# Mutating a minibinder against a DUF2218 protein

The target is a DUF2218 domain-containing protein from the bacterial family Caulobacteraceae. Its binding site is mostly helical and rich in basic side chains. Structures and binding outcomes here are both computed, with nothing measured in a lab.

Target sequence: MTPQRPSRPSEEQATMESHARVATDKAARYMIQLAKHWSHKFDVRYDEASAHFPLPLGLCRMTAHADSLDITVEAVDQEGLARLEDVVAKHLDRFAFREGELKYGWTREA

Starting 84-residue binder: MSRRRYRRRLRRIILAILDFFIRILEAIKPIGSPRTRRFIDALYGEKRAVEEGSVPPEVIADDIPYDLEDVEEELERARRRLRQ

This is the structural model for those sequences.
Amino acid sequence: MTPQRPSRPSEEQATMESHARVATDKAARYMIQLAKHWSHKFDVRYDEASAHFPLPLGLCRMTAHADSLDITVEAVDQEGLARLEDVVAKHLDRFAFREGELKYGWTREA
Amino acid sequence: MSRRRYRRRLRRIILAILDFFIRILEAIKPIGSPRTRRFIDALYGEKRAVEEGSVPPEVIADDIPYDLEDVEEELERARRRLRQ
Repeated sequence: MTPQRPSRPSEEQATMESHARVATDKAARYMIQLAKHWSHKFDVRYDEASAHFPLPLGLCRMTAHADSLDITVEAVDQEGLARLEDVVAKHLDRFAFREGELKYGWTREA
Repeated sequence: MSRRRYRRRLRRIILAILDFFIRILEAIKPIGSPRTRRFIDALYGEKRAVEEGSVPPEVIADDIPYDLEDVEEELERARRRLRQ
């Protein structure tokens, strides 16, 4: 009899996720610009289609499509998640000056 | 050439290019749109980052081709407004 997995207190309840799908036809440009700007401080990994940002507040992942940028942020609590949403949005907005304000529409998941 | 001397030279070149882009945008601003103003503000932000050393100059150098594309687009938009 395989033992039941003991309660998994940390993994499923240790992080919370939030997702945004930002409409833009310059998704890869903004993602790569952000990745290059953060690479001197953090261990960022990226290519033409995706990026992985391990940040002090948590993890941010991005996927660039032709007409959208998909963003996922992950933190250990609601306060950290809200801050990470804000940090990511503020930095992306700097590169997206031509679009005015990007629309994030963050959707929280457990 | 040392890496420090190279970076000093690179900063000067970047600042000159950014100043040139700003002069172009300022010249067309009277016939531009609010995005022209936002672009000028963004370019001043890049200048500040280079001047303060808060970002390696190579990183700002990588933004320059995108800035150029945006300047070209603003020029084209201005040309279309003058032909109307």

The binder's second helix lies against target Phe97, the following loop meets target His40, and the third helix runs past target Arg29, Gln33, Lys36 and His37. Each mutant is made from, and compared with, the template: the best design so far.

## Arg38Val and Tyr66Asp

Together, Arg38Val and Tyr66Asp bring a predicted loss. Binder Arg38 originally hydrogen-bonds to the backbone of target Phe97, while Tyr66 rests against target Arg29 and Gln33. The mutant docks differently, with Asp66 reaching target Arg83, Lys90 and His91, which suggests that one or both original residues help set the orientation.

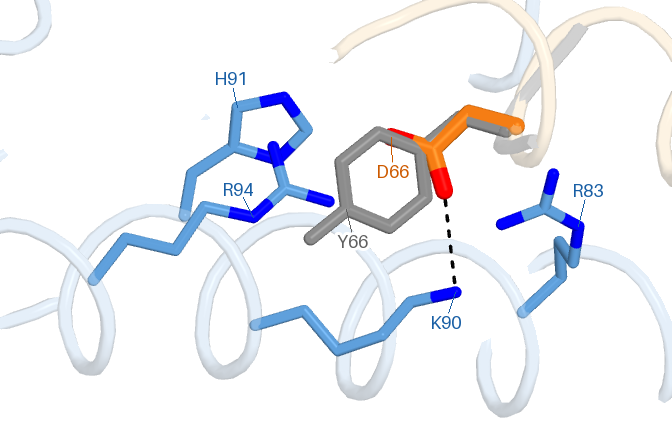
Tyr66Asp with the old binder overlaid on the new pose, showing the old side chain in gray, the new in orange, and target Arg83, Lys90, His91 and Arg94 in blue. In every panel, a dashed line is a polar contact in that particular model; the text counts only contacts that most of the models share.

## Arg5Glu and Ile14Val

The Arg5Glu and Ile14Val mutant is predicted to bind worse. Both positions lie in the binder's first helix and make no lasting contact with the target before or after, so contacts leave this unexplained.

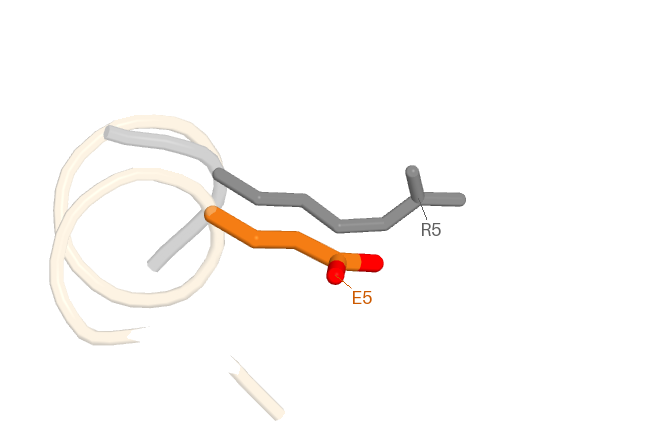
Arg5Glu, with no target residue near enough to draw.

## Pro56Tyr

Pro56Tyr is expected to reduce affinity sharply. The binder's loop proline sits against target His40, whereas the tyrosine mutant cannot be placed reliably. A compact, rigid proline may shape this loop in a way a large aromatic residue cannot.

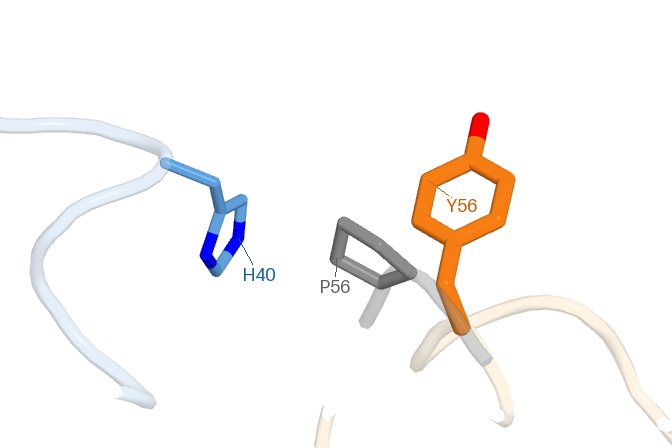
Pro56Tyr overlaid on the earlier pose, beside target His40.

## Asp67Tyr

With Asp67Tyr, predicted affinity increases. The aspartate in the binder's third helix has no regular target partner, but tyrosine reaches target Phe97, plausibly covering more of its hydrophobic ring. Binder Ser54 also gains a backbone hydrogen bond to target His40. This mutant becomes the template.

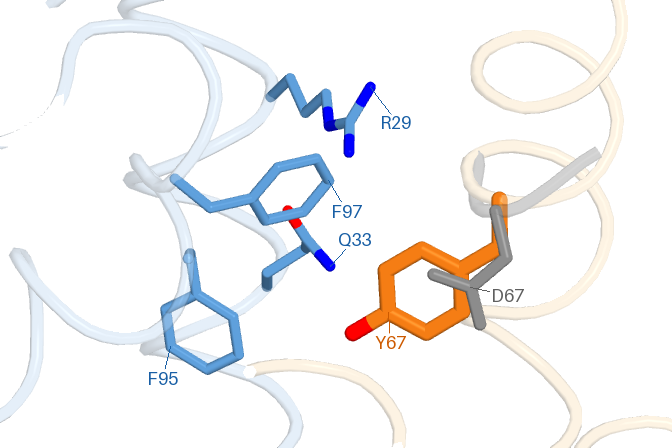
Asp67Tyr with target Arg29, Gln33, Phe95 and Phe97.

## Arg35His and Tyr66Val

Combining Arg35His with Tyr66Val gives a large predicted loss. Binder His35 removes a positive charge near target Arg98, hydrogen-bonds to that residue's backbone and touches target Glu99. Binder Val66 keeps contact with target Arg29 but loses Gln33. Losing the broad tyrosine ring may outweigh any charge relief, though neither mutation is tested alone.

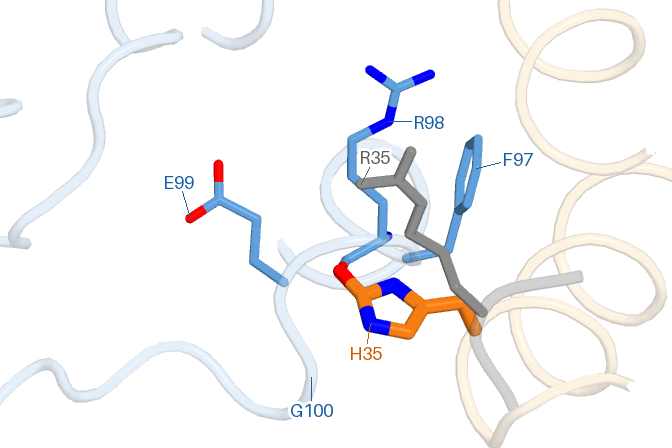
Arg35His near target Phe97, Arg98, Glu99 and Gly100.

## Arg23Ala, Ala42Val, Gly45Glu and Val55Ile

With Arg23Ala, Ala42Val, Gly45Glu and Val55Ile, the modelled interface improves. On the binder's second helix, Val42 keeps alanine's contact with target Phe97 and adds Arg94, while Glu45 forms a salt bridge to that same arginine, something glycine cannot do. In the loop, Ile55 extends valine's contact with target His40 to His37. Binder position 23 stays out of contact.

Slightly larger hydrophobic groups and a complementary charge seem to suit the site, although credit cannot be divided. All four mutations enter the template.

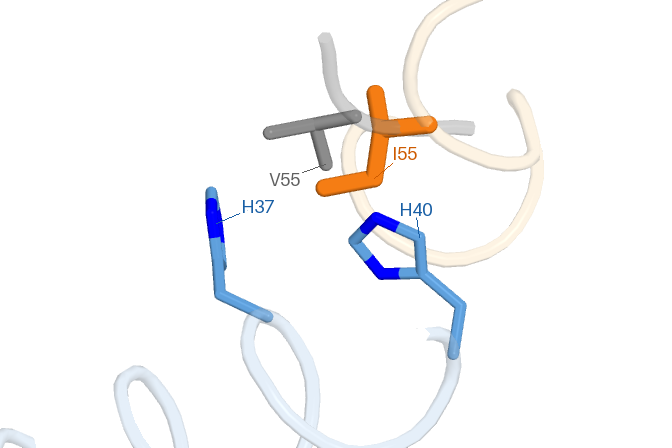
Val55Ile beside target His37 and His40.

## Tyr66Glu

Tyr66Glu is predicted to bind far worse. It removes the binder ring lying against target Arg29 and Gln33, and no dependable binding arrangement emerges. An acid might look attractive beside arginine, but this position appears to need tyrosine's packing surface more.

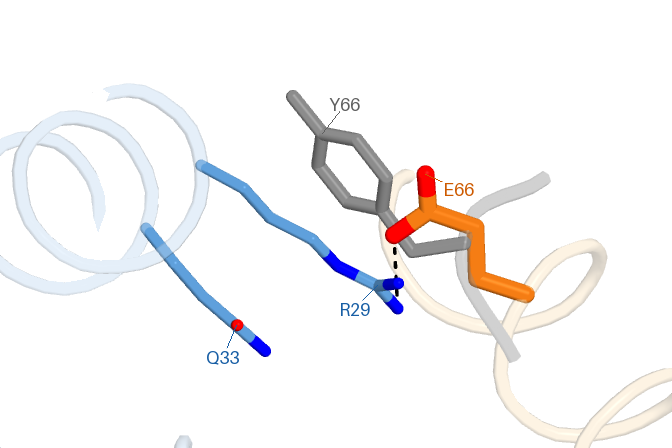
Tyr66Glu with target Arg29 and Gln33.

## Glu46Ser and Val71Leu

Glu46Ser plus Val71Leu is expected to enhance affinity. Binder Glu46 only grazes target His37, serine makes no consistent contact, and position 71 has no regular target partner as either residue. The contacts offer no clear explanation. Both mutations are carried forward.

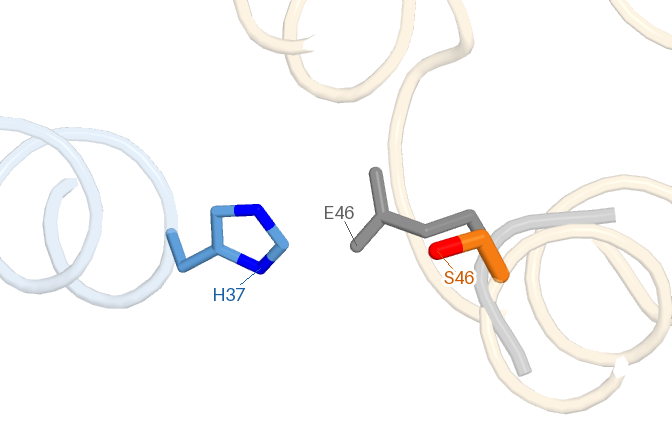
Glu46Ser near target His37.

## Tyr6Arg and Glu45Phe

After Tyr6Arg and Glu45Phe, predicted affinity decreases. Binder Phe45 leans on target Arg94 but cannot replace the salt bridge, and binder Ile55 loses touch with target His37. Position 6 remains off the interface, making the missing charge pair a plausible cause.

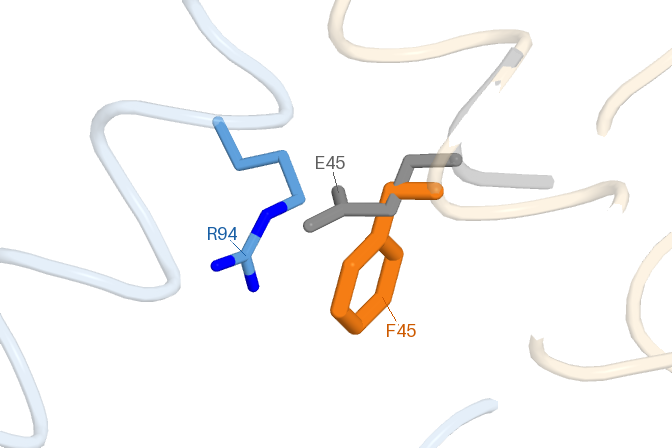
Glu45Phe beside target Arg94.

## Asp62Gly and Asp63Gln

Under Asp62Gly and Asp63Gln, the modelled interface deteriorates badly. Binder Asp62 forms a salt bridge with target Lys36, which glycine hardly reaches. Binder Asp63 hydrogen-bonds to target Gln33 and His37, whereas glutamine engages only Gln33.

Binder Ile55 and Tyr67 also lose their respective contacts with target His37 and Phe97. A new salt bridge from binder Glu69 to target Arg29 apparently cannot compensate.

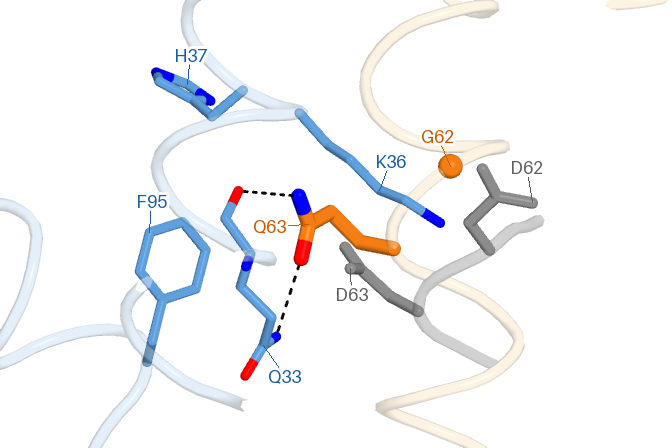
Asp63Gln and Asp62Gly with target Gln33, Lys36, His37 and Phe95.

## Asp62Trp

Asp62Trp alone causes a large predicted loss. Tryptophan still lies against target Lys36, but the salt bridge disappears, as does binder Ile55's contact with target His37. Bulk seems a poor substitute for negative charge here.

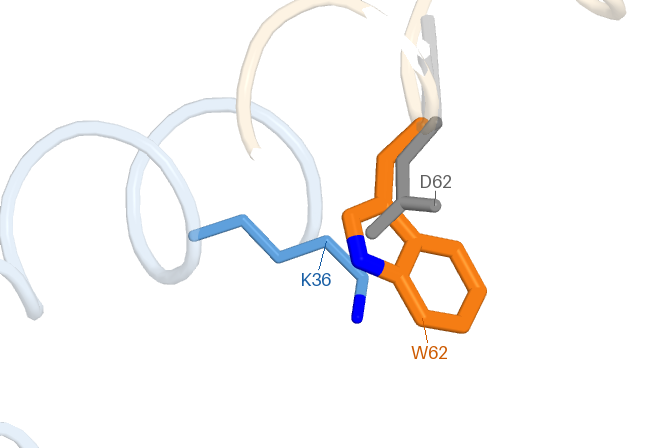
Asp62Trp beside target Lys36.

## Pro34Ala, Phe39Met, Asp41Ser and Leu75Ile

The mutant carrying Pro34Ala, Phe39Met, Asp41Ser and Leu75Ile is predicted to bind much worse. Of these binder positions, only 39 consistently touches the target, meeting Phe97 before and after. Binder Arg35 gains contact with that ring, while Asp70 loses its salt bridge to target Arg98. Flexible methionine may fit less well than phenylalanine, but the other mutations could contribute.

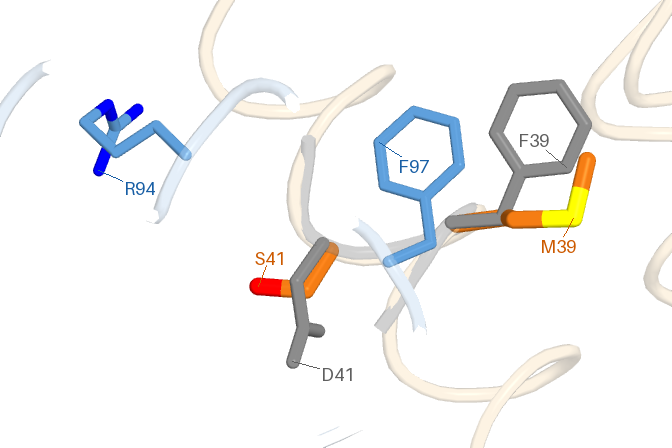
Phe39Met and Asp41Ser with target Arg94 and Phe97.

## Arg38Val and Asp70Gln

Arg38Val with Asp70Gln is expected to reduce affinity greatly. In the template, both binder residues touch target Phe97, with Arg38 bonding to its backbone and Asp70 pairing with target Arg29 and Arg98. The mutant's placement is too uncertain to read contacts from, and either change could be responsible.

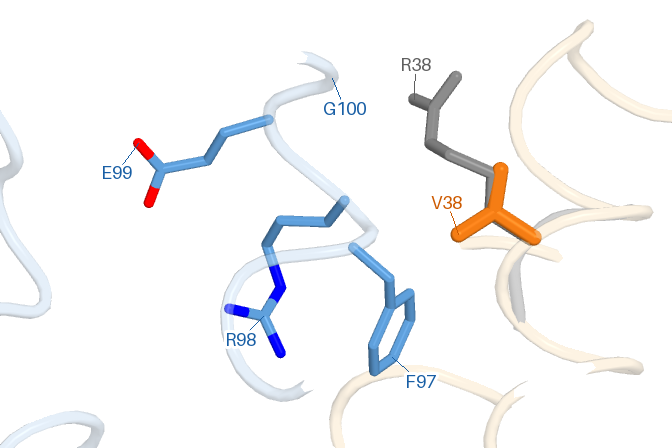
Arg38Val overlaid on the earlier pose, with target Phe97, Arg98, Glu99 and Gly100.

## Arg35Tyr, Phe39Asp, Asp62Tyr and Asp63Gln

With Arg35Tyr, Phe39Asp, Asp62Tyr and Asp63Gln, predicted affinity decreases steeply. Binder Tyr35 stays against target Arg98, and Asp39 trades contact with target Phe97 for a salt bridge to Arg98. Binder Tyr62 touches target Lys36 without pairing charges, and Gln63 holds target Gln33 but loses His37.

New polar contacts form elsewhere with target Arg29 and Arg98, yet binder Ile55 and Val59 leave target His37, and Tyr67 leaves target Phe97. The additions seem not to repay the losses.

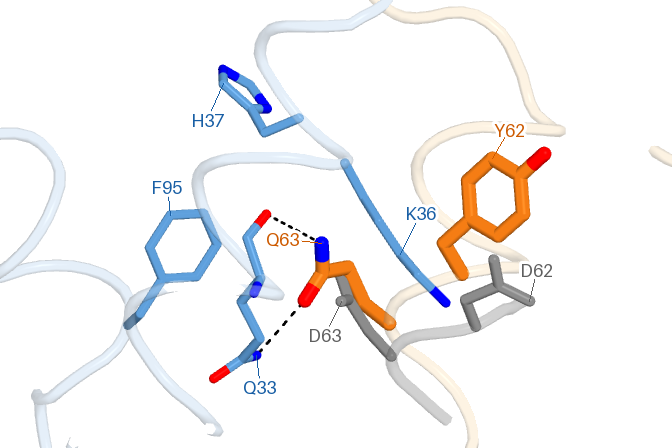
Asp63Gln and Asp62Tyr with target Gln33, Lys36, His37 and Phe95.

## Phe39Tyr

Phe39Tyr produces a large predicted loss. Either binder ring meets target Phe97, so the contacts do not reveal why. Perhaps the added hydroxyl is crowded, or buried without a hydrogen-bond partner.

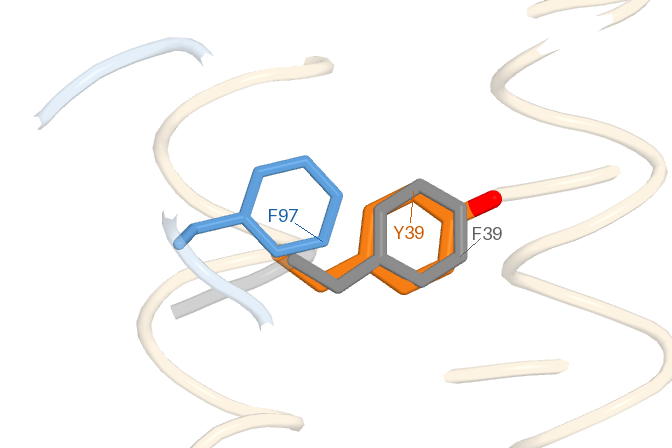
Phe39Tyr beside target Phe97.

## Val42Trp

With Val42Trp, the modelled interface deteriorates. Tryptophan retains valine's contacts with target Arg94 and Phe97 and adds Phe95. Touching more of the target does not guarantee a better fit, and the ring may be too bulky here.

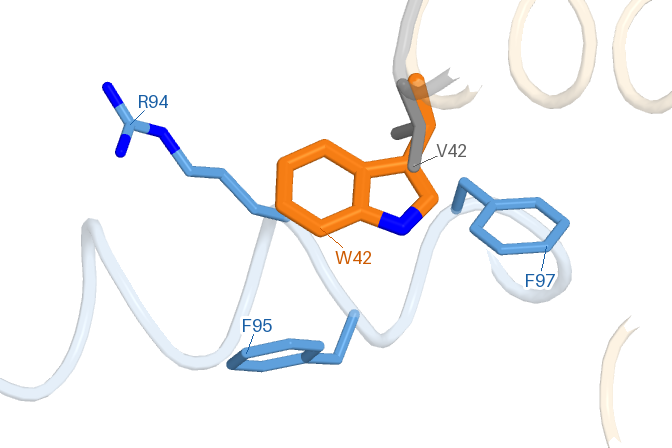
Val42Trp with target Arg94, Phe95 and Phe97.

## Glu45His and Tyr67Phe

The Glu45His and Tyr67Phe mutant is predicted to bind worse. Binder His45 touches target Arg94 without the salt bridge, and both Phe67 and Arg38 lack the template's packing against target Phe97. The missing charge, the missing hydroxyl or both may matter.

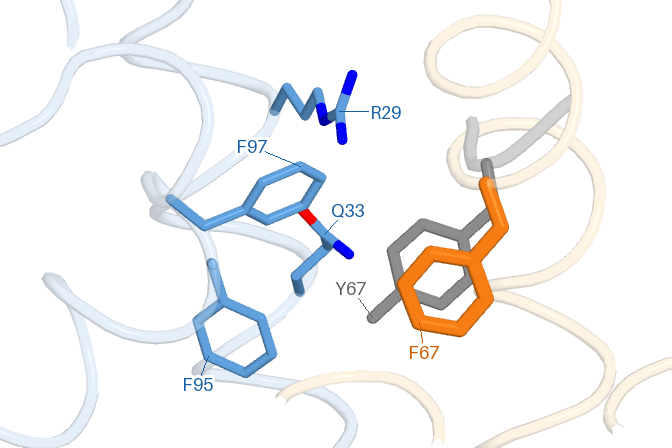
Tyr67Phe with target Arg29, Gln33, Phe95 and Phe97.

## The final design and what the target wants

The best design carries Arg23Ala, Ala42Val, Gly45Glu, Glu46Ser, Val55Ile, Asp67Tyr and Val71Leu. It is predicted to bind far better than the start, with a confidently modelled interface.

Final sequence: MSRRRYRRRLRRIILAILDFFIAILEAIKPIGSPRTRRFIDVLYESKRAVEEGSIPPEVIADDIPYYLEDLEEELERARRRLRQ

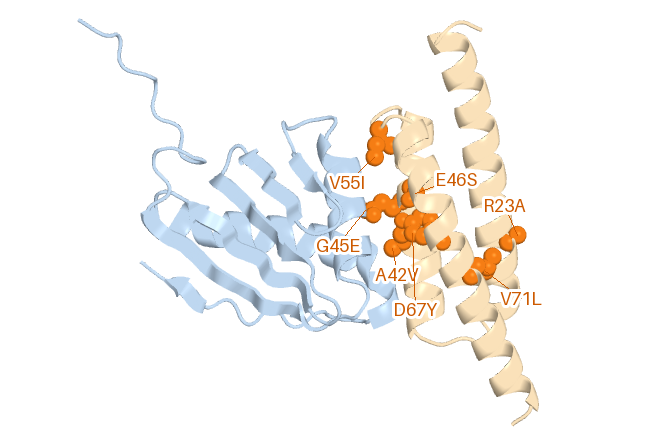
The final complex, with the target pale blue, the binder pale orange and side chains that differ from the start as orange spheres.

The predictions favor surrounding target Phe97 with binder Phe39, a modestly sized Val42 and Tyr67, while Arg38 bonds to its backbone. They also favor tyrosine at binder position 66 against target Arg29 and Gln33, proline at 56 against target His40, and aliphatic side chains at 55 and 59 against target His37.

Around this packing, the preferred design places acids: binder Glu45 faces target Arg94, Asp62 faces Lys36, Asp70 faces Arg29 and Arg98, and Asp63 hydrogen-bonds to Gln33 and His37. Among these acids, only Asp62 is tested alone.

The predictions argue against neutralizing those acids, replacing binder Tyr66 with a small or acidic residue, putting large aromatic rings at 42 or 56, or altering Phe39 by even a hydroxyl.